Mutating an antibody Fv against mitomycin resistance protein

Target, bacterial mitomycin resistance protein: MNPAKVDRARLHRLEDLPNIGKACAADLRLIGITTPAQLTGRDPYELYDLLCVATATRQDPCMIDVFVSIVRFMDGGPSQPWWAYTAERKARQAAQRQPSAR

Starting Fv, numbered sequentially along each chain: VH: EVQLVQSGAEVKKPGESLKISCKGSGYSSVVPLVGWVRQMPGKGLEWMGFINMYFGDTNYAPSFQGQVTISADKSISTAYLQWSSLKASDTAMYYCARYRRGDKDSSSFSWGQGTLVTVSS VL: DIQMTQSPSSLSASVGDRVTITCRASQSIDDDLAWYQQKPGKAPKLLIYAADNLESGVPSRFSGSGSGTDFTLTISSLQPEDFATYYCQQLDDWPYTFGQGTKVEIK

Structure prediction before any mutation:
Amino acid sequence: MNPAKVDRARLHRLEDLPNIGKACAADLRLIGITTPAQLTGRDPYELYDLLCVATATRQDPCMIDVFVSIVRFMDGGPSQPWWAYTAERKARQAAQRQPSAR
Amino acid sequence: EVQLVQSGAEVKKPGESLKISCKGSGYSSVVPLVGWVRQMPGKGLEWMGFINMYFGDTNYAPSFQGQVTISADKSISTAYLQWSSLKASDTAMYYCARYRRGDKDSSSFSWGQGTLVTVSS
Amino acid sequence: DIQMTQSPSSLSASVGDRVTITCRASQSIDDDLAWYQQKPGKAPKLLIYAADNLESGVPSRFSGSGSGTDFTLTISSLQPEDFATYYCQQLDDWPYTFGQGTKVEIK
């Protein structure tokens, strides 16, 4: 759903979540997520890794940003477009490649 | 293709406990979404609930919440359906099913062969 | 929960007949509907997914149509092996409910 149209009081389907369309809902079902409530407290990077395993395919990194957006929304955060989280992901990935700079 | 192999038929008396199993086998051991379907004699199919095999969380259909326990042992790719105290009305065929992703992001299920549970005095 | 209503609950037909089974959802499920065939003592067999897509290995005499709330399974020329019970299932929202079934019997 368009993040601007999301209504926290009317969450039933996976597609009621921000940034989630038919394809992303199918991805979530493939990794065993059938309701929005199942996202509370999850690690979006672990969800991404599980999706890559379940599909035997390296998924688009933007899928991490989508998963961050829905997990944080379900943890009480605002409804945001997935690209709001891209800089954070890239910073984390850069830190992992250069652990000596810690 | 993952095959689902269920435990054998059971004949039980009311008040007894029971745990039946559904094991995934084949090329992939990762089957994150597995669920159970009841079919009472001469009746239709009823969705009981799911388990996420990786995280272990469950989602029960409302009419089955508190009536059965769904569990898993992911180390052996096995899901379970359990009753603490069987009733005659639990007499049914029980299928396990795993989620399948089809073409165009469609959803469907692959089915186990079924486990017949008979509960009678 | 999304209620799925099949019609008819049973029918009698002869080999060669055209058979039509309908399924109505209590709310829009877009095209998230599957059709199954079940024979006594066997697990359900997928025939149609996403309302109108034929599953691999299913004969072309089977077809599905519809979207939203009203869906149809058609068997264009009934064969002896098609006498079975047919179920629709919605996969739009948990719980993924089934229709009550349609028994197709020999006339």

All structures and binding effects here are predicted by computation, and none is a laboratory measurement.

1. Glutamine goes in place of VH Leu33 (CDR-H1), which rests against target Gly32 and Thr34, and tyrosine in place of VL Asp92 (CDR-L3), which pairs with target Arg13 but lies near Glu15. Entry: a predicted improvement on the starting design, so this mutant becomes the incumbent. Gln33 hydrogen-bonds to Thr34, while Tyr92 lies along Arg13 and hydrogen-bonds to it. VL Asp32 switches its salt bridge from target Lys22 to Arg13. Better polar pairing and less repulsion from Glu15 may both contribute.

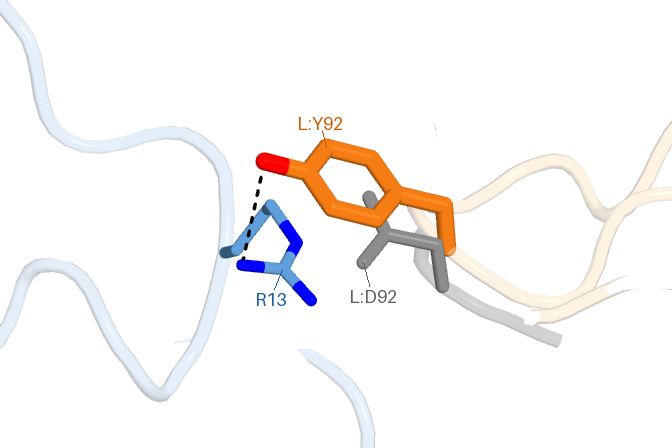
Tyrosine in place of VL Asp92 beside target Arg13, with the old side chain gray, the new one orange and target residues blue. Only one of the repeated predictions is pictured each time, with dashes for its possible hydrogen bonds; the text counts only contacts that most of the models share.

2. In CDR-H3, lysine goes in place of VH Arg101, which touches target Ala26 and forms a salt bridge with Asp27, and leucine in place of VH Ser107, which grazes target Arg29. The pair appears to impair predicted binding, and the incumbent stays. Lys101 keeps the bridge and adds target Leu30, while Leu107 only brushes Arg29. These contacts do not explain the loss.

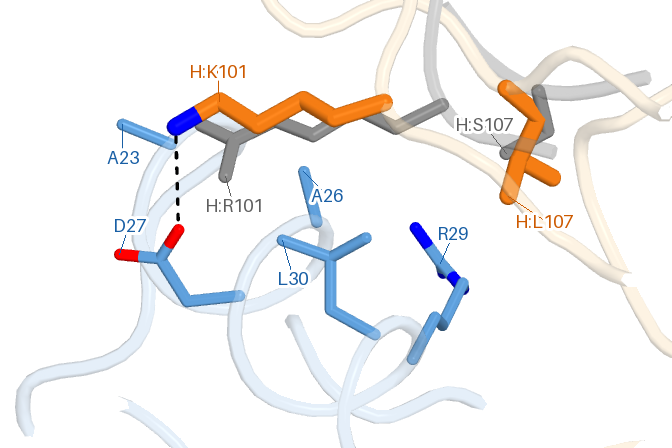
Lysine at VH 101 and leucine at VH 107, with target Ala26, Asp27, Arg29 and Leu30.

3. Glutamate goes in place of VH Arg100 (CDR-H3), which has no lasting target contact, and aspartate in place of VL Trp94 (CDR-L3), which lies against target Thr34 and Thr35. Relative to the incumbent, the mutations seem to strongly disfavor the modelled complex and are dropped. Neither acid engages the target, and hydrogen bonds from VH Gln33 and VH Asn52 disappear. Removing the large ring may loosen the fit while it serves as a support.

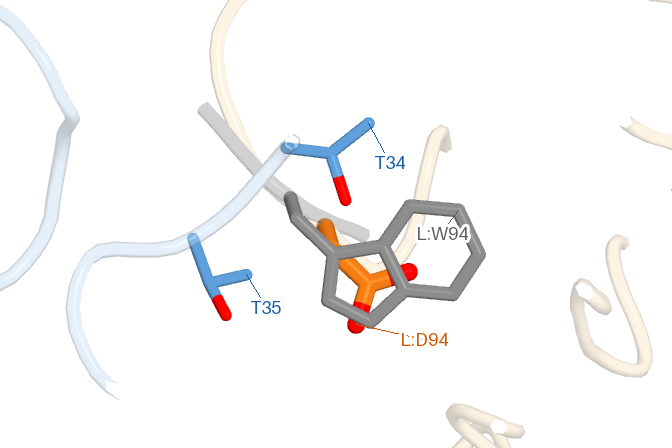
Aspartate in place of VL Trp94, with target Thr34 and Thr35.

4. Lysine goes in place of VH Ser29 (CDR-H1), which makes no consistent contact, and leucine in place of VH Asp57 (CDR-H2), which hydrogen-bonds to target Gln38 and pairs with Arg42. Entry note: this mutant is predicted to bind far less tightly than the incumbent and is discarded. It cannot be placed reliably on the target. Leucine can make neither polar interaction, a plausible cause.

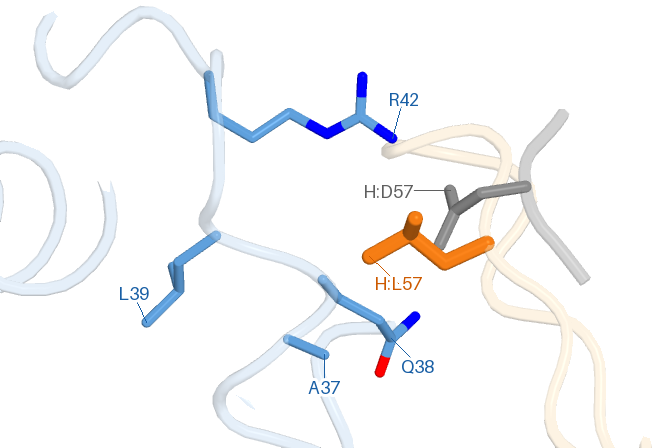
Leucine in place of VH Asp57, overlaid on the earlier pose near target Gln38 and Arg42.

5. Phenylalanine goes in place of VH Asp57, and lysine in place of VH Arg101, the salt-bridge partners of target Arg42 and Asp27 respectively. With these applied, binding is expected to be greatly reduced, and the incumbent stands. Again no dependable pose emerges. Both mutants lacking Asp57 behave this way, suggesting that Arg42 needs its acid, though each carries another mutation.

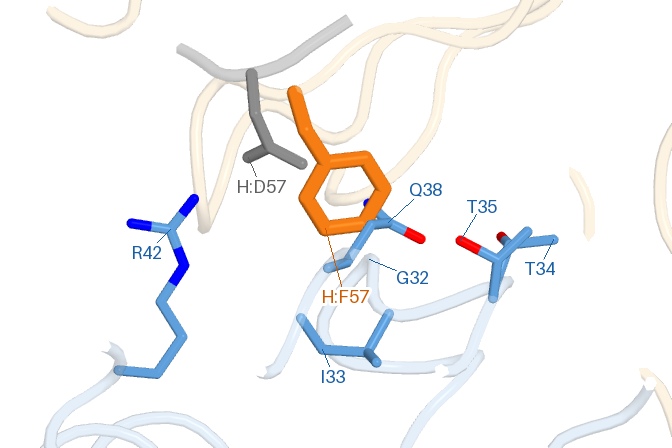
Phenylalanine in place of VH Asp57, overlaid on the earlier pose near target Thr34, Gln38 and Arg42.

6. Leucine goes in place of VH Pro32 (CDR-H1), which touches target Leu30 and Ile31, and glutamate in place of the noncontacting VH Arg100. Entry: a computed improvement on the incumbent, and both mutations carry forward. Leu32 reaches target Ile31, Leu50 and Ala54, while Glu100 merely skims Leu30. Covering this hydrophobic, helical patch probably outweighs the loss of VH Gln33's hydrogen bond to Thr34. Glu100, also present in mutant 3, is evidently tolerable here.

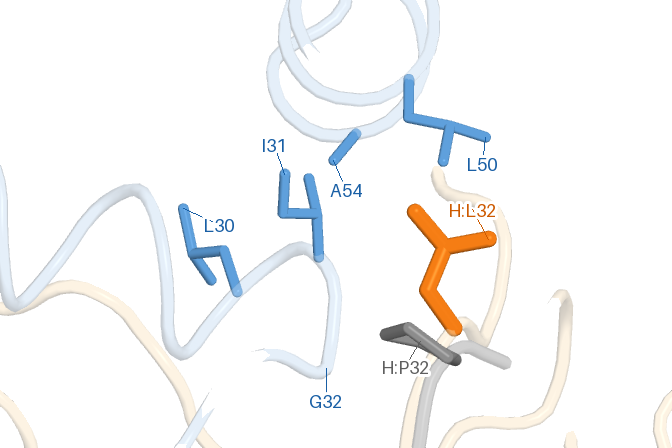
Leucine in place of VH Pro32, with target Leu30, Ile31, Leu50 and Ala54.

7. In CDR-H3, methionine goes in place of VH Ser106, which grazes target Ala26, and valine in place of VH Ser107, now hydrogen-bonded to target Arg29. The pair appears to have essentially no effect on predicted binding and is not kept. Met106 finds no lasting partner, and Val107 rests on Ala26. A small nonpolar contact may roughly repay the lost hydrogen bond.

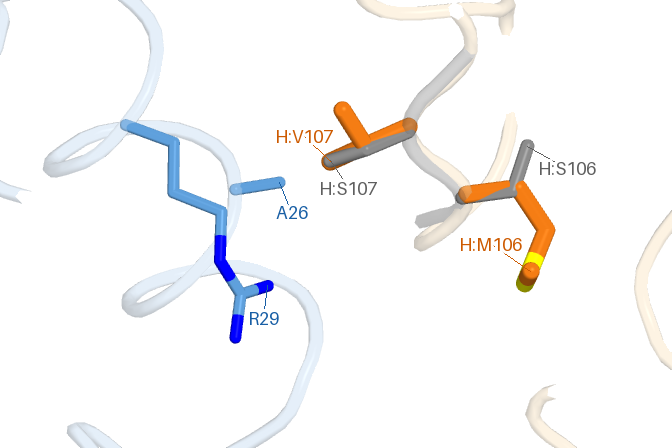
Methionine at VH 106 and valine at VH 107, with target Ala26 and Arg29.

8. Phenylalanine goes in place of VH Asn59 (CDR-H2), which hydrogen-bonds to target Thr34 and Gln38, and aspartate in place of VH Glu100, which skims target Leu30. Relative to the incumbent, the mutations seem to strongly disfavor the predicted complex and are set aside. The pose shifts, Phe59 only brushes target Thr35, and Asp100 has no regular contact. A bulky ring probably suits this polar spot poorly.

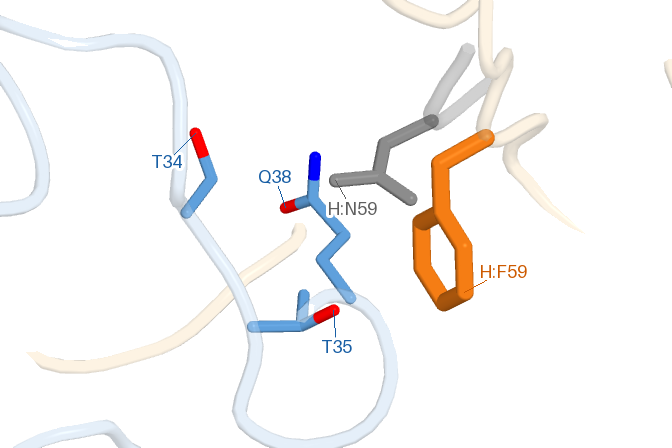
Phenylalanine in place of VH Asn59, with target Thr34, Thr35 and Gln38.

9. Leucine goes in place of VH Ser107, hydrogen-bonded to target Arg29, and aspartate in place of VL Trp94, which by now has no consistent target contact. Entry note: this mutant is predicted to bind more tightly than the incumbent and replaces it. Leu107 nestles against target Ala26, Arg29 and Leu30, Asp94 grazes Thr34, and VL Asp93 gains a hydrogen bond to target His12. Both mutations appeared in losing mutants, so context seems to matter: the leucine now reaches the helix, unlike in mutant 2, and the tryptophan is already disengaged, unlike in mutant 3.

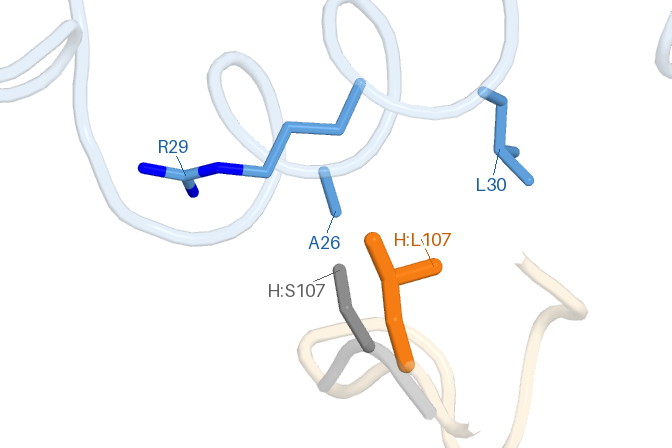
Leucine in place of VH Ser107, with target Ala26, Arg29 and Leu30.

10. Isoleucine goes in place of VH Tyr99 (CDR-H3), which leans on target Arg29, and phenylalanine in place of VL Tyr96 (CDR-L3), which grazes target Thr34. With these applied, predicted binding is presumably maintained, and the incumbent stays. Ile99 keeps the Arg29 contact, and Phe96 and VL Asp94 engage Thr34. Lost interactions with target His12 and Arg13 may offset those gains.

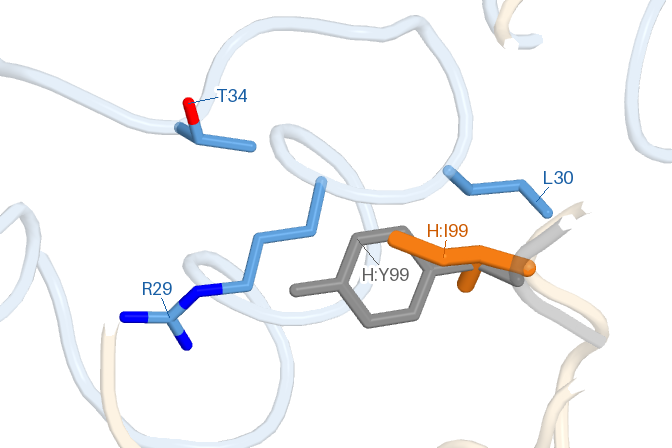
Isoleucine in place of VH Tyr99, with target Arg29, Leu30 and Thr34.

11. Isoleucine goes in place of VH Leu32, which touches target Ile31 and Ala54, and glutamine in place of VH Arg101, the partner of target Asp27. Entry: a large predicted regression from the incumbent, not carried forward. Ile32 still covers the hydrophobic patch, but neutral Gln101 rests on target Leu30 without a salt bridge. VH Asn52 and VH Tyr54 lose hydrogen bonds to target Gly32 and Glu46. The missing charge and a disturbed CDR-H2 could both matter.

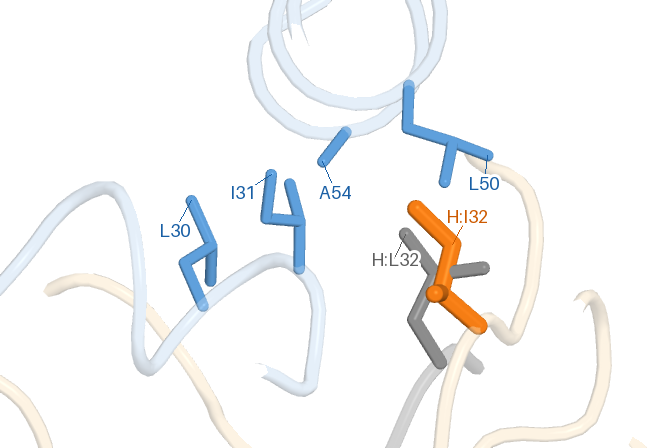
Isoleucine in place of VH Leu32, with target Ile31, Leu50 and Ala54.

12. Leucine goes in place of VH Phe55 (CDR-H2), which sits among target Ile33, Arg42, Glu46, Leu47 and Leu50, and serine in place of VL Asp31 (CDR-L1), which pairs with target Lys22. The mutations appear to severely impair modelled binding and are dropped. The binder's placement becomes uncertain. Leucine may underfill the ring's pocket, and serine offers Lys22 no countercharge.

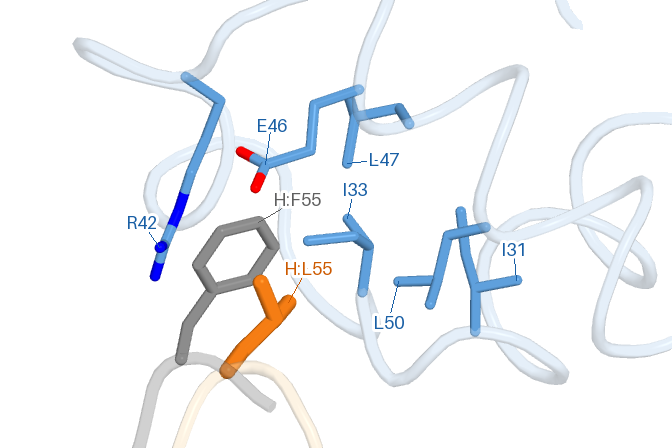
Leucine in place of VH Phe55, with target Ile33, Arg42, Glu46, Leu47 and Leu50.

13. Phenylalanine goes in place of VH Tyr54 (CDR-H2), which hydrogen-bonds to target Glu46 and touches Leu50, and isoleucine in place of VL Tyr92, which lies along and hydrogen-bonds to target Arg13. Relative to the incumbent, the pair seems to strongly disfavor the computed complex and is discarded. Phe54 retains only Leu50. Ile92 still touches Arg13, but its backbone hydrogen-bonds to target Arg29 instead, and VL Asp32 loses its bridge to Arg13. Nonpolar contact alone probably cannot replace these polar links.

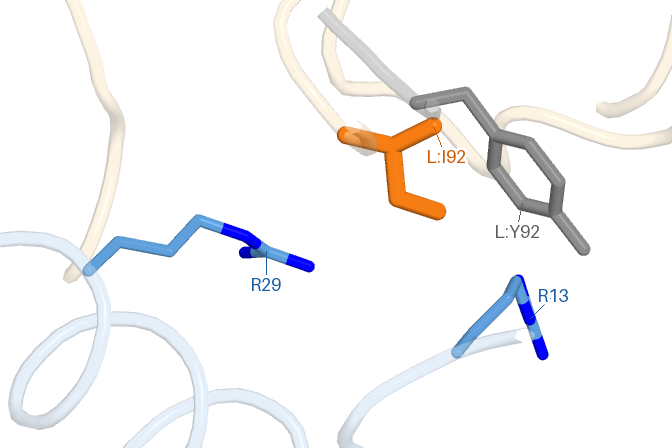
Isoleucine in place of VL Tyr92, with target Arg13 and Arg29.

14. Leucine goes in place of VH Gln33, which now hydrogen-bonds to the backbone of target Leu30 and touches Gly32, and lysine in place of VH Arg101, paired with target Asp27. Entry note: this mutant is expected to bind far less tightly than the incumbent, which stays. Leu33 rests on target Gly32 and Thr34 without the hydrogen bond, and VL Asp93 leaves target His12. Lys101 keeps the bridge. The lost bond may be costly, though lysine also accompanied the losses in mutants 2 and 5.

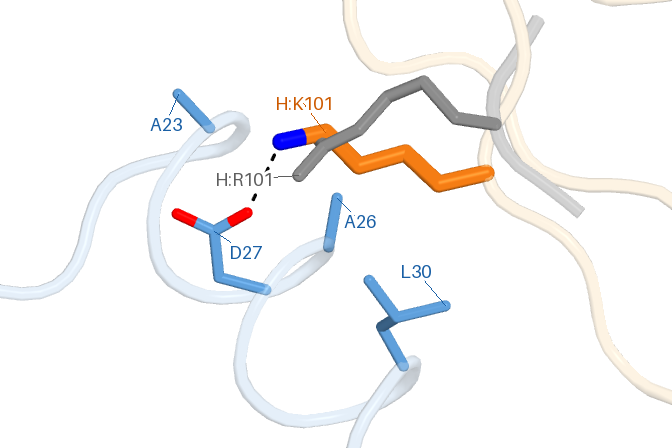
Lysine in place of VH Arg101, with target Ala26, Asp27 and Leu30.

15. Phenylalanine goes in place of both VH Tyr54, hydrogen-bonded to target Glu46, and VL Asp32 (CDR-L1), paired with target Arg13. With these applied, predicted binding is sharply reduced, and neither is kept. No trustworthy pose results. As in mutant 13, the missing hydroxyl is a suspect, as is the loss of the acid facing Arg13.

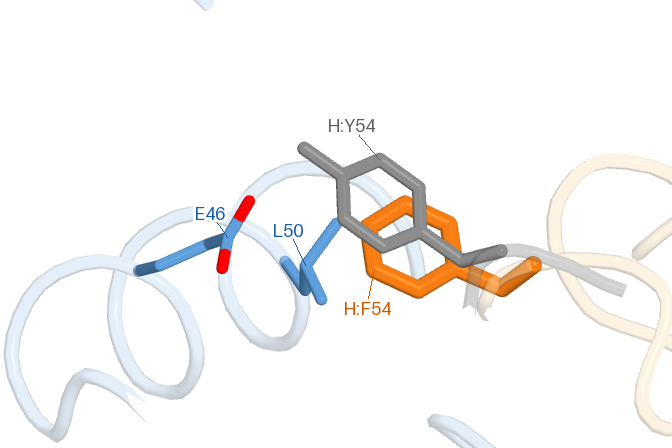
Phenylalanine in place of VH Tyr54, with target Glu46 and Leu50.

16. Leucine goes in place of VL Asp31, paired with target Lys22, and proline in place of VL Tyr92, which holds target Arg13. Entry: a large computed regression from the incumbent, which is retained. Leu31 only brushes Lys22, and Pro92 leaves Arg13, making a backbone hydrogen bond to target Arg29. VL Asp93 takes over the Arg13 bridge from VL Asp32, apparently too little to compensate.

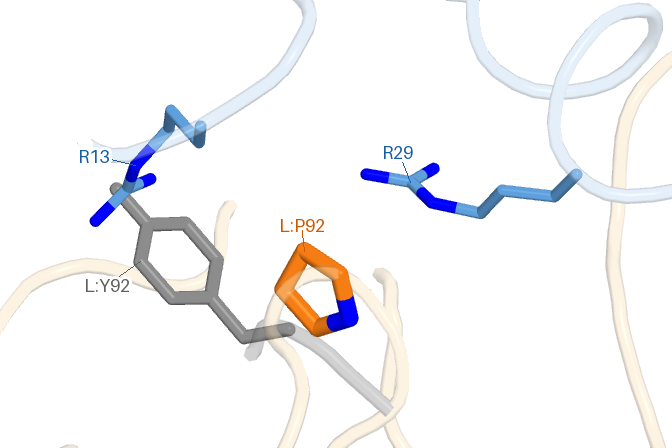
Proline in place of VL Tyr92, with target Arg13 and Arg29.

17. Glycine goes in place of VH Leu32, which touches target Ile31 and Ala54, and valine in place of VH Arg101, paired with target Asp27. The mutations appear to greatly impair predicted binding and are dropped. Gly32 of VH hardly meets the target, its neighbors VH Val30 and VH Gln33 lose contacts, and Val101 touches only target Leu30. Uncovering the hydrophobic patch and losing the salt bridge probably both hurt.

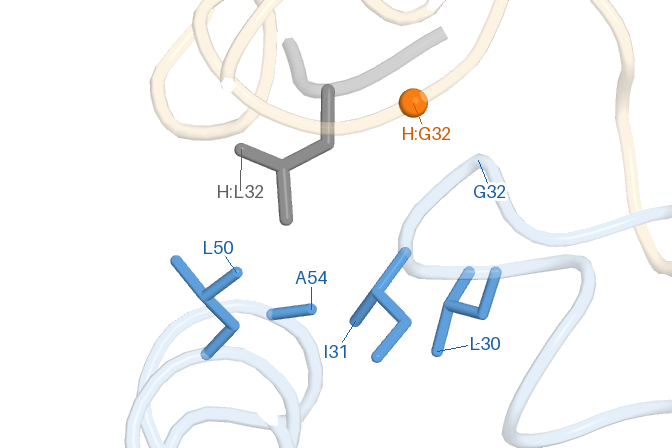
Glycine in place of VH Leu32, with target Leu30, Ile31, Leu50 and Ala54.

18. Arginine goes in place of VH Phe55, seated between target Ile33, Arg42, Glu46, Leu47 and Leu50, and tryptophan in place of VL Asp31, paired with target Lys22. Relative to the incumbent, the pair seems to strongly disfavor the modelled complex and is set aside. The pose cannot be determined reliably. As in mutant 12, the ring and the acid go together, and either loss could be responsible. Arginine would also bring positive charge near Arg42.

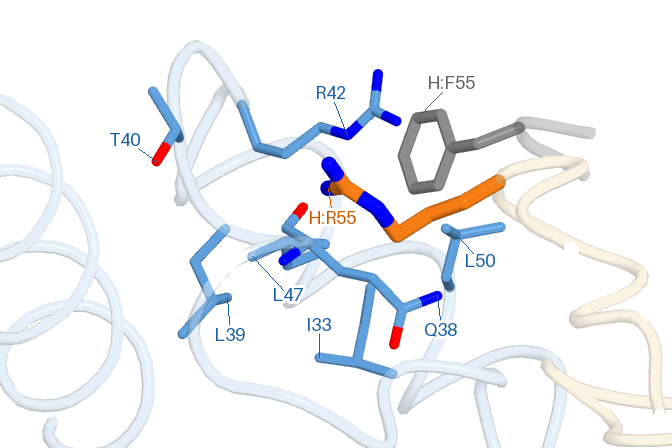
Arginine in place of VH Phe55, overlaid on the earlier pose near target Ile33, Arg42, Leu47 and Leu50.

The best design is mutant 9, with a confidently modelled interface and far better predicted binding than the start. It carries VH Leu32, Gln33, Glu100 and Leu107, and VL Tyr92 and Asp94.

Final sequence: VH: EVQLVQSGAEVKKPGESLKISCKGSGYSSVVLQVGWVRQMPGKGLEWMGFINMYFGDTNYAPSFQGQVTISADKSISTAYLQWSSLKASDTAMYYCARYERGDKDSLSFSWGQGTLVTVSS VL: DIQMTQSPSSLSASVGDRVTITCRASQSIDDDLAWYQQKPGKAPKLLIYAADNLESGVPSRFSGSGSGTDFTLTISSLQPEDFATYYCQQLYDDPYTFGQGTKVEIK

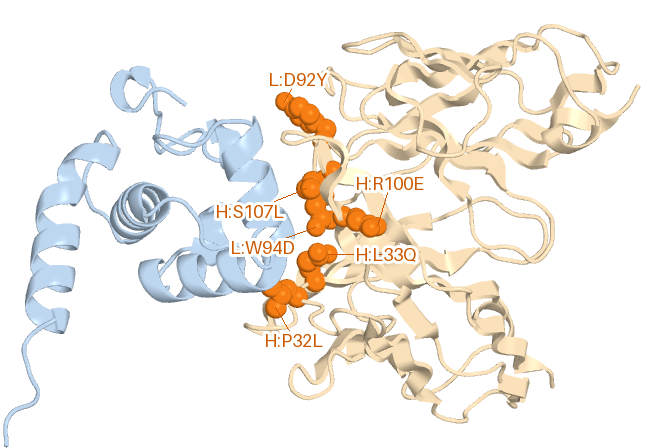
The final complex, target pale blue and binder pale orange, with side chains that differ from the start as orange spheres.

Because mutations always come in pairs, the needs of single positions remain inferences. The predictions favor hydrophobic coverage of the target's helices: leucine at VH 32 against Ile31 and Ala54, phenylalanine at VH 55 against Leu47 and Leu50, and leucine at VH 107 against Ala26, Arg29 and Leu30. They also favor opposite charges, with VH Asp57 facing target Arg42, VH Arg101 facing Asp27, VL Asp31 facing Lys22 and VL Asp32 facing Arg13. Hydrogen bonds complete the interface: VH Gln33 and VH Asn52 to the target backbone from Leu30 to Gly32, VH Tyr54 to Glu46, VL Tyr92 to Arg13 and VL Asp93 to His12.

The predictions argue against neutralizing those charges, replacing VH Arg101 even with lysine, making VH Gln33, VH Tyr54 or VL Tyr92 nonpolar, giving up the ring at VH 55, shrinking VH 32 to glycine or putting a bulky ring at VH 59. VH 99, VH 106 and VL 96 look more permissive, while the effects at VH 100, VH 107 and VL 94 seem to depend on the surrounding design.